The site on large ribosomal subunit protein uL10 from a Gemmatimonadota bacterium posed a problem of mixed chemistry. Arginines, acidic residues and aliphatic side chains lay close together across its helices, strands and loops, and any polar group that a binder covered would need a partner to replace the water it lost.

The target had this sequence: MTREEKQAFVAEMRDRLSRTEAIFLTDFTGLNVQAMTSLRREVKKVDGEFLVVKNRLLRRAMAETEMPDVSSYLTGPTGVVFTDESVVGAARVVVDFAKENDDRPVFKVGVLETNVLEPEDIVRVSRLPSREELLSEIAGALGGPTSALVAALTGKTQEMAGLIDALRETLESQGSGS

The starting binder was an antibody Fv: VH: QVQLQESGPGLVAPSQSLSITCTVSGFSLVEYAVNWVRQPPGKGLEWLGMIGILGNTYYNSALKSRLSISKDNSKSQVFLKMNSLHTDDTARYYCARRSKKVMRYWGQGTTVTVSS VL: DIVLTQSPASLSASVGETVTITCRASGNINNLLAWYQQKQGKSPQLLVYYASNLADGVPSRFSGSGSGTQYSLKINSLQPDDFGSYYCQHGRGYSTFGGGTKLEIK

Modelled complex:
């Protein structure tokens, strides 16, 4: 790449990073071309975007944003998942894809609303149920025994409370101000 | 259908605290952040703060010492508290859903008058 | 904190005219600028996001432009329904509004 081409890429990436609600940085080592194409397609279904980027150029672009410094995570091949609307949906797509692809890609780090998320935190985000998912589960339980309905509601409430508490503790340990 | 509705006390004495509730429907508070904005009579919009999908909060730096934003995801409610009220805090208070870094859906707002 | 300075503070124009409202940021905001319209007694309504993208349902006579620290909202062929107040807004985790522009029909 020429100097001008690198400068244009960095400016475009800075703009893209500035618009996104969250990013997930991944190591895609071990995914073949077909798997990479499938991953891009699945991410696009939730209005996300997956891009392979050079760490040096990504580091330069991120330095021009309000994002926290995650340059220590930029080692080895990096694929960036951008998400503008469905942060939970994008995290879930990547987690589900990895289950079916030898645990690849592997999360390096995430950034949500200026907070750093470790891989474990991204997995917890992927487990947050949507409003539609909760309503569908309740509707299914209403067609079954009363005990199944009680168990489903109790289990979902406890799971959500646990996930939210763990994520809140992570965010509080980083300091909530930016 | 996405809706937000503010409910507040109407009239509050100076030096007391303000509490406003934003009740939302048509979306979940774990899907979208919610902003608070106020507008004094005849004046412009002033951003007060935001609560994120994970419960983290952001505040207008000029008002930060007096503001507290919280939410209850299961009740679909967001709460604004402001302490040490002045007559200058008289305004219409709005909650608005964040999407794409902007406030696409707004409540009708609720008027709060701070007067002795 | 980023400060947004709108100009003019008020503007009078006739139906059919074209007007331009400007918003200057005290620092680079990477095109994270929105425009809102507020009619008297109503909640604000989004017109433009990301500096130049029209929100759904907004007539094409509205357009946003700019980059860096300088942004504009242009309204072509003013209609009677277009008068009211206009605000620019910048936001990522925190948000800031411009002081507003009152557009009055002459």
């Amino acid at each position: 790449m020429t100097r001008e081409e690198k400068q244009a890429f960095v400016a475009e990436m800075r703009d893209r990073l500035s618009r996104t609600e969250a990013i997930f940085l991944t190591d895609f080592t071990g995914l073949n071309v077909q798997a990479m194409t499938s991953l891009r397609r699945e991410v696009k279904k939730v209005d996300g975007e997956f891009l392979v980027v050079k760490n040096r150029l990504l580091r330069r672009a991120m330095a021009e944003t309000e994002m926290p410094d995650v340059s220590s995570y930029l080692t080895g091949p990096t694929g960036v998942v951008f998400t503008d609307e469905s942060v939970v949906g994008a995290a879930r797509v990547v987690v589900d894809f990895a289950k079916e692809n030898d645990d690849r890609p592997v999360f390096k780090v995430g950034v949500l609303e200026t907070n750093v998320l470790e891989p474990e935190d991204i997995v917890r985000v992927s487990r947050l149920p949507s409003r539609e998912e909760l309503l569908s589960e309740i509707a299914g339980a209403l067609g079954g025994p009363t005990s199944a309905l009680v168990a489903a509601l109790t289990g979902k409430t406890q799971e959500m409370a646990g996930l939210i508490d763990a994520l809140r503790e992570t965010l509080e340990s980083q300091g909530s101000g930016s | 259908q996405v809706q937000l509705q503010e409910s507040g006390p109407g009239l509050v004495a100076p030096s007391q605290s303000l509490s406003i509730t934003c009740t939302v429907s048509g979306f979940s508070l774990v899907e979208y952040a919610v902003n608070w904005v106020r507008q004094p009579p005849g004046k412009g919009l002033e951003w007060l703060g935001m609560i994120g999908i994970l419960g983290n909060t952001y505040y207008n730096s000029a008002l930060k010492s007096r503001l507290s934003i919280s939410k209850d995801n299961s009740k679909s409610q967001v709460f604004l508290k402001m302490n040490s009220l002045h007559t200058d805090d008289t305004a219409r208070y709005y909650c608005a859903r964040r999407s794409k870094k902007v406030m696409r859906y707004w409540g009708q707002g609720t008027t709060v008058t701070v007067s002795s | 904190d980023i400060v947004l300075t709108q100009s003019p503070a008020s503007l009078s124009a006739s139906v059919g005219e074209t007007v331009t409202i400007t918003c200057r940021a005290s620092g680079n905001i990477n095109n994270l600028l929105a425009w809102y319209q507020q009619k008297q007694g109503k909640s604000p309504q989004l017109l433009v996001y990301y500096a130049s993208n029209l929100a759904d349902g907004v007539p094409s006579r509205f357009s946003g432009s700019g980059s860096g620290t300088q942004y504009s909202l242009k309204i072509n062929s003013l209609q009677p329904d277009d008068f009211g107040s206009y605000y620019c807004q910048h936001g990522r985790g925190y948000s800031t509004f411009g002081g507003g522009t009152k557009l009055e029909i002459k």

All structures and binding outcomes described here were computed, not measured. Binder residues carry the prefix HC (heavy chain) or LC (light chain) and are numbered sequentially along each chain; residues without a prefix belong to the target. Each mutant was made from and compared with the template, the best design up to that point.

HC K101D reversed the charge of a CDR-H3 lysine that rested against target R19, hydrogen-bonded to the T20 backbone and formed a salt bridge with E21. Predicted binding was greatly reduced. The mutant could not be placed reliably on the target, but a carboxylate would probably be repelled by E21 and could not donate hydrogen bonds to backbone carbonyls.

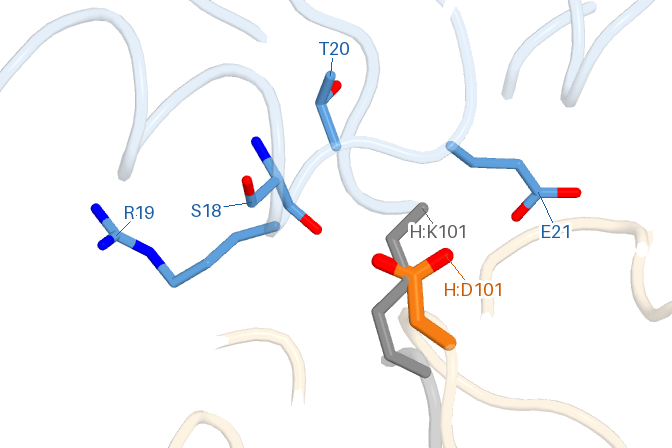
HC K101D is shown with target S18, R19, T20 and E21, with the old side chain gray, the new one orange and target residues blue. The close-ups each come from a single predicted structure, whose polar contacts are dashed; the discussion ignores those that don't recur across predictions.

In CDR-H2, HC Y58L replaced a tyrosine that lay against E113. The mutation left predicted binding essentially unchanged. The leucine only grazed T114, while the binder shifted to bring HC S74 against T157 and LC Y94 against T114. These contacts may have offset the loss of the ring. The template was kept.

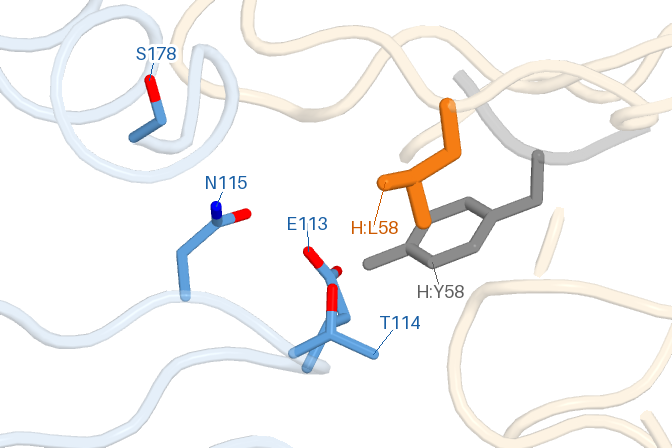
HC Y58L is shown near target E113, T114 and N115.

LC Y50Q put an amide in place of the CDR-L2 ring that leaned on R19. A large reduction in predicted binding followed. Glutamine still touched R19, and among other changes HC K101 lost its salt bridge with E21. An aromatic face can interact favorably with an arginine, and the flexible amide was probably a poor substitute.

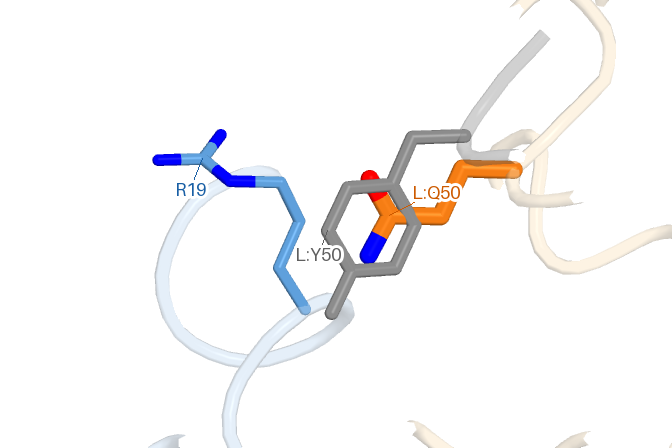
LC Y50Q is shown beside target R19.

LC Y50D exchanged the same tyrosine, the partner of R19, for an acid. Predicted binding was sharply reduced. Aspartate touched R19 without forming a salt bridge, and HC K101 lost its bonds to T20 and E21. Together, the two mutants suggested that this position depended on a broad ring, which an opposite charge could not replace.

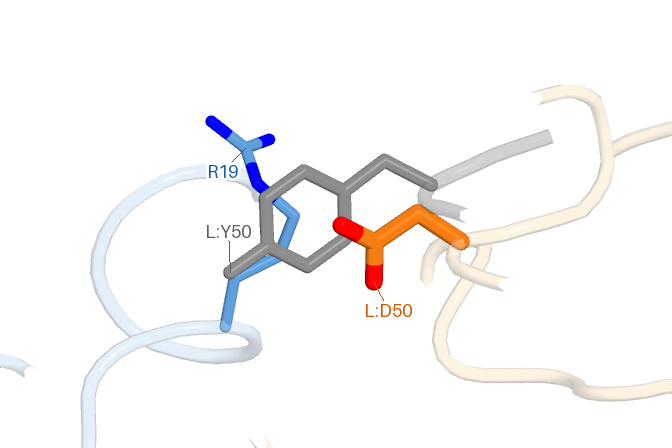
LC Y50D is shown beside target R19.

In CDR-L1, LC N30I removed an asparagine that hydrogen-bonded to R14 and S18. This reduced predicted binding. Isoleucine lay against both residues, but the binder moved, and LC R92 lost its hydrogen bonds to the L17 and S18 backbone. The likely cost lay in covering polar groups with a side chain unable to bond to them.

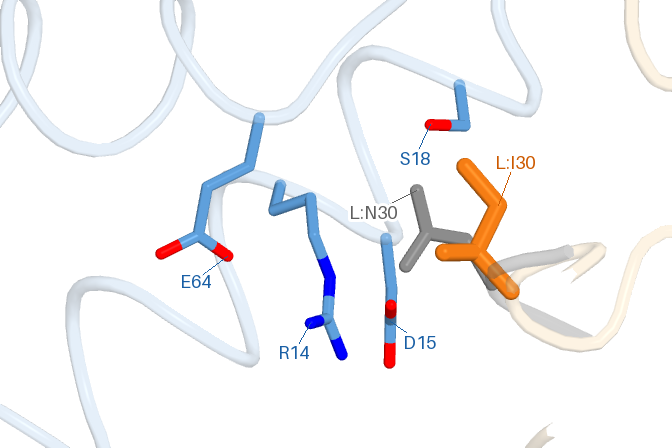
LC N30I is shown with target R14, D15, S18 and E64.

LC L32R introduced a long cation where a CDR-L1 leucine had only brushed S18. Predicted binding was strongly reduced, and no dependable model of the complex emerged. Crowding or repulsion from nearby R19 was plausible, although there were no contacts to confirm either.

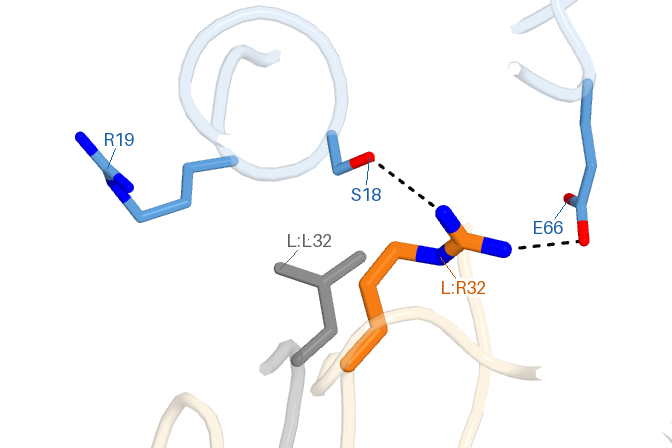
LC L32R is shown with target S18, R19 and E66.

LC N30K replaced the asparagine bonded to R14 and S18 with lysine. The mutant showed greatly reduced predicted binding. Its position on the target was uncertain, but a positive charge beside R14 was presumably a poor exchange for a compact, neutral amide.

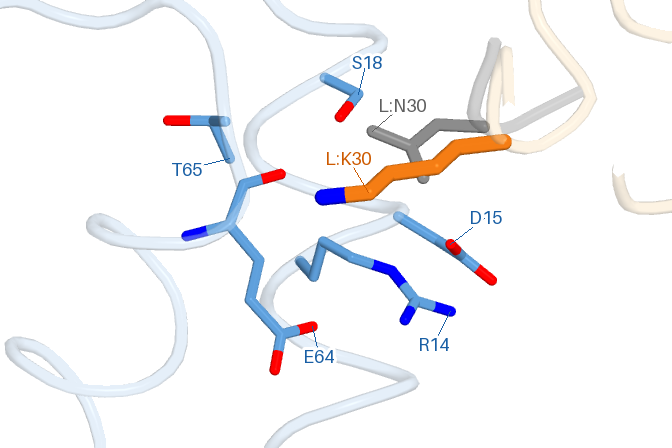
LC N30K is laid onto the template's pose near target R14, S18 and E64.

LC N30R substituted arginine for that same partner of R14 and S18. Predicted binding was reduced, though less than with lysine. The arginine reached the E64 backbone with a hydrogen bond, perhaps partly compensating for its charge lying close to R14. All three replacements pointed to a preference for a small, uncharged, polar side chain.

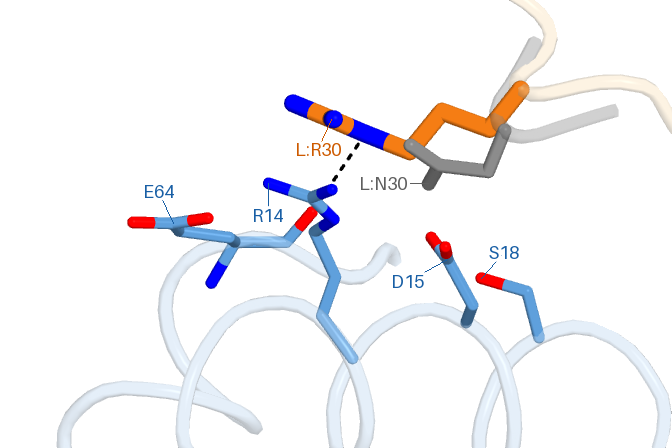
LC N30R is shown with target R14, D15, S18 and E64.

In CDR-H1, HC V30T swapped a methyl group for a hydroxyl on a residue in marginal contact with V88 and P129. Predicted binding improved, and the mutant became the template. Threonine touched the same residues just as lightly, so its own contacts did not explain the gain. The benefit may have been indirect: HC E31 now hydrogen-bonded to the R131 backbone, and HC K100 formed salt bridges with D84 and E85. The bridge from HC K101 to E21 disappeared, which suggested that its loss alone had not caused the earlier reductions.

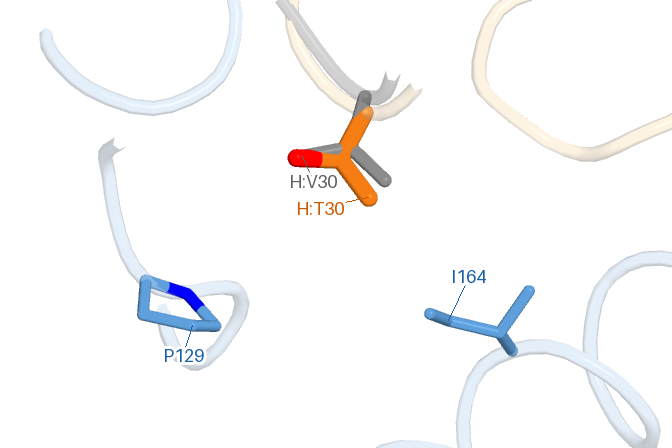
HC V30T is shown with target P129 and I164.

LC R92L altered a CDR-L3 arginine that, in the new template, lay against E66 and formed a salt bridge with it. The result was improved predicted binding, and the mutation was carried forward with HC V30T. Leucine settled against E66, M67 and T114, and the binder shifted, giving HC K101 a hydrogen bond to the L17 backbone. Either the new nonpolar contact or relief from a bulky, charged group could have outweighed the lost ion pair.

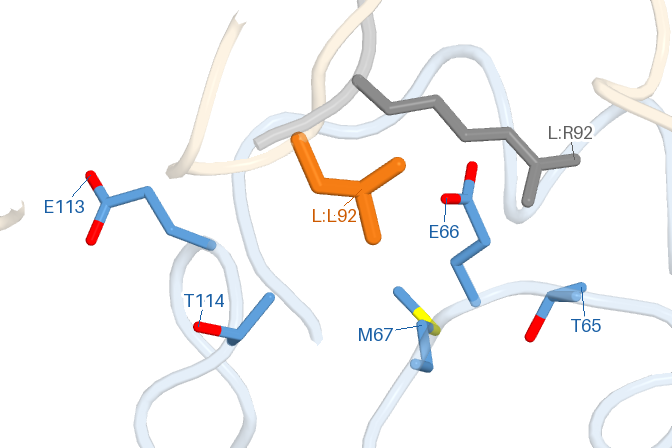
LC R92L is shown among target E66, M67 and T114.

HC Y32R replaced a CDR-H1 tyrosine that hydrogen-bonded to E85. Predicted binding stayed about the same, and the template retained tyrosine. Arginine formed a salt bridge with E85 and bonded to its backbone, but HC S99 lost its bond to E85 and HC K100 its bridge to D84. The mutation seemed to trade one set of interactions with this acidic loop for another.

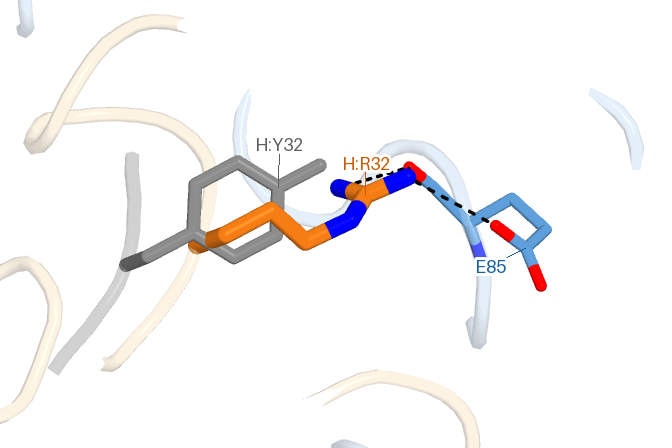
HC Y32R is shown beside target E85.

LC G93I added a branched side chain to a CDR-L3 glycine that scarcely reached E113 and T114. Predicted binding was reduced. Isoleucine made contact with E113, but HC M50 lost its own contact there, and HC K100 and HC K101 lost bonds to D84 and L17, respectively. The added bulk or the loss of glycine's flexibility may have disturbed the fit of the heavy chain.

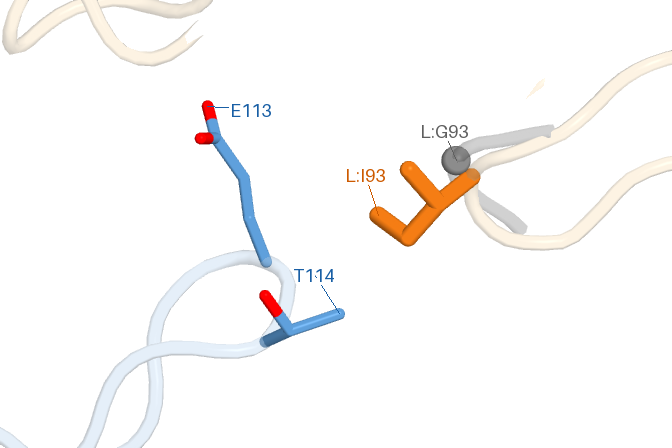
LC G93I is shown with target E113 and T114, with the template laid onto the mutant's pose.

HC M50Y placed a ring where a CDR-H2 methionine rested on E113. This greatly reduced predicted binding. Tyrosine still met E113, but the bonds from HC K100 to D84, HC K101 to L17 and LC Y50 to R19 were lost as other contacts formed. A rigid ring probably fitted less well than the pliable methionine, although the contacts did not fully explain the size of the effect.

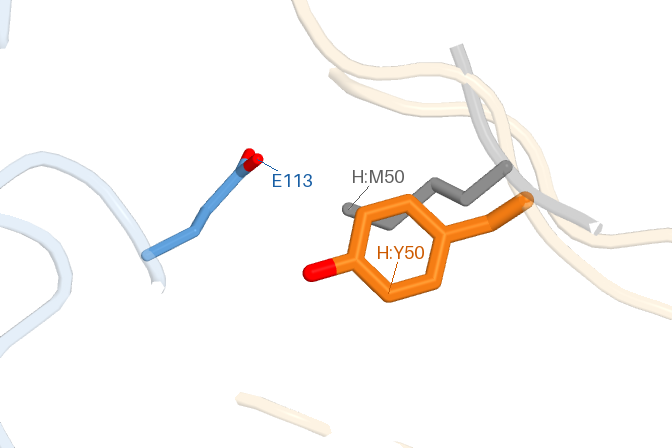
HC M50Y is shown beside target E113.

HC E31R reversed the charge of a CDR-H1 glutamate at the fringes of E85 and R131. Predicted binding was improved, and the mutation joined the template. Arginine lay against V88 and hydrogen-bonded to the backbone of L128 and P129. Its reach and its ability to donate to carbonyls apparently outweighed the closeness of a like charge, target R92. Removing an acid near E85 may also have helped.

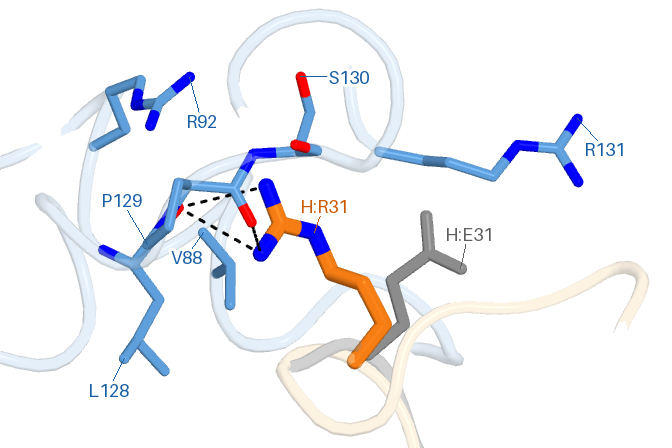
HC E31R is shown with target V88, R92, L128 and P129.

LC L92G removed the leucine side chain that touched E66, M67 and T114. Predicted binding was effectively unchanged, so leucine stayed. Glycine made only faint contact with T114, while hydrogen bonds formed from HC Y32 to E85 and from LC N30 to S18. The earlier gain at this position therefore probably owed more to removing arginine than to the leucine's contacts.

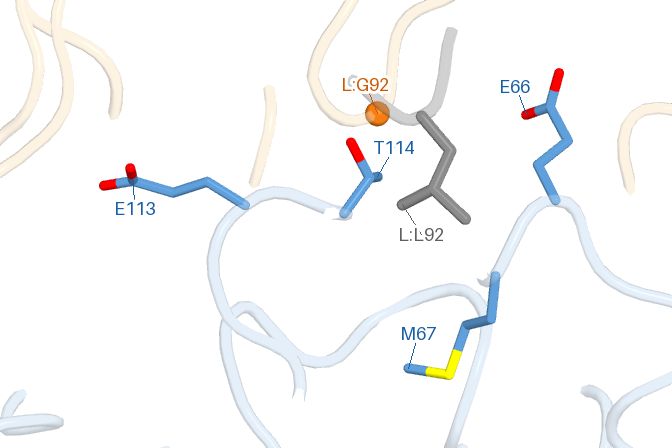
LC L92G is shown with target E66, M67, E113 and T114.

The best design combined HC V30T/HC E31R/LC R92L, and its predicted binding was greatly improved over the start. Its sequence was: VH: QVQLQESGPGLVAPSQSLSITCTVSGFSLTRYAVNWVRQPPGKGLEWLGMIGILGNTYYNSALKSRLSISKDNSKSQVFLKMNSLHTDDTARYYCARRSKKVMRYWGQGTTVTVSS VL: DIVLTQSPASLSASVGETVTITCRASGNINNLLAWYQQKQGKSPQLLVYYASNLADGVPSRFSGSGSGTQYSLKINSLQPDDFGSYYCQHGLGYSTFGGGTKLEIK

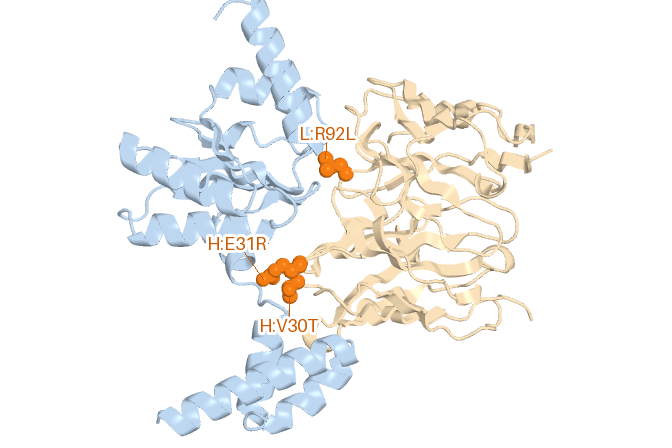
The whole final complex is shown with the target pale blue, the binder pale orange and the side chains of HC V30T/HC E31R/LC R92L as orange spheres.

In this confidently modelled complex, much of the recognition ran through the target's backbone. The predictions favored a small hydroxyl side chain at HC 30 and a long hydrogen-bond donor at HC 31, which together engaged L128 and P129. They also favored lysine at HC 101 for the backbone of L17, S18 and T20, an aromatic ring at LC 50 against R19, and a neutral amide at LC 30 beside R14. Flexible methionine at HC 50 and glycine at LC 93 suited the surface around E113, while LC 92 accepted either leucine or glycine. HC I53 and HC L54 covered the nonpolar patch of L112, V125 and L128, although neither was varied.

The predictions disfavored positive charge at LC 30 and LC 32, a hydrophobic side chain at LC 30, acid at HC 101, loss of the ring at LC 50, and extra bulk near E113. Salt bridges alone were a poor guide: predicted binding held steady when one was added at HC 32 and improved when one was given up at LC 92.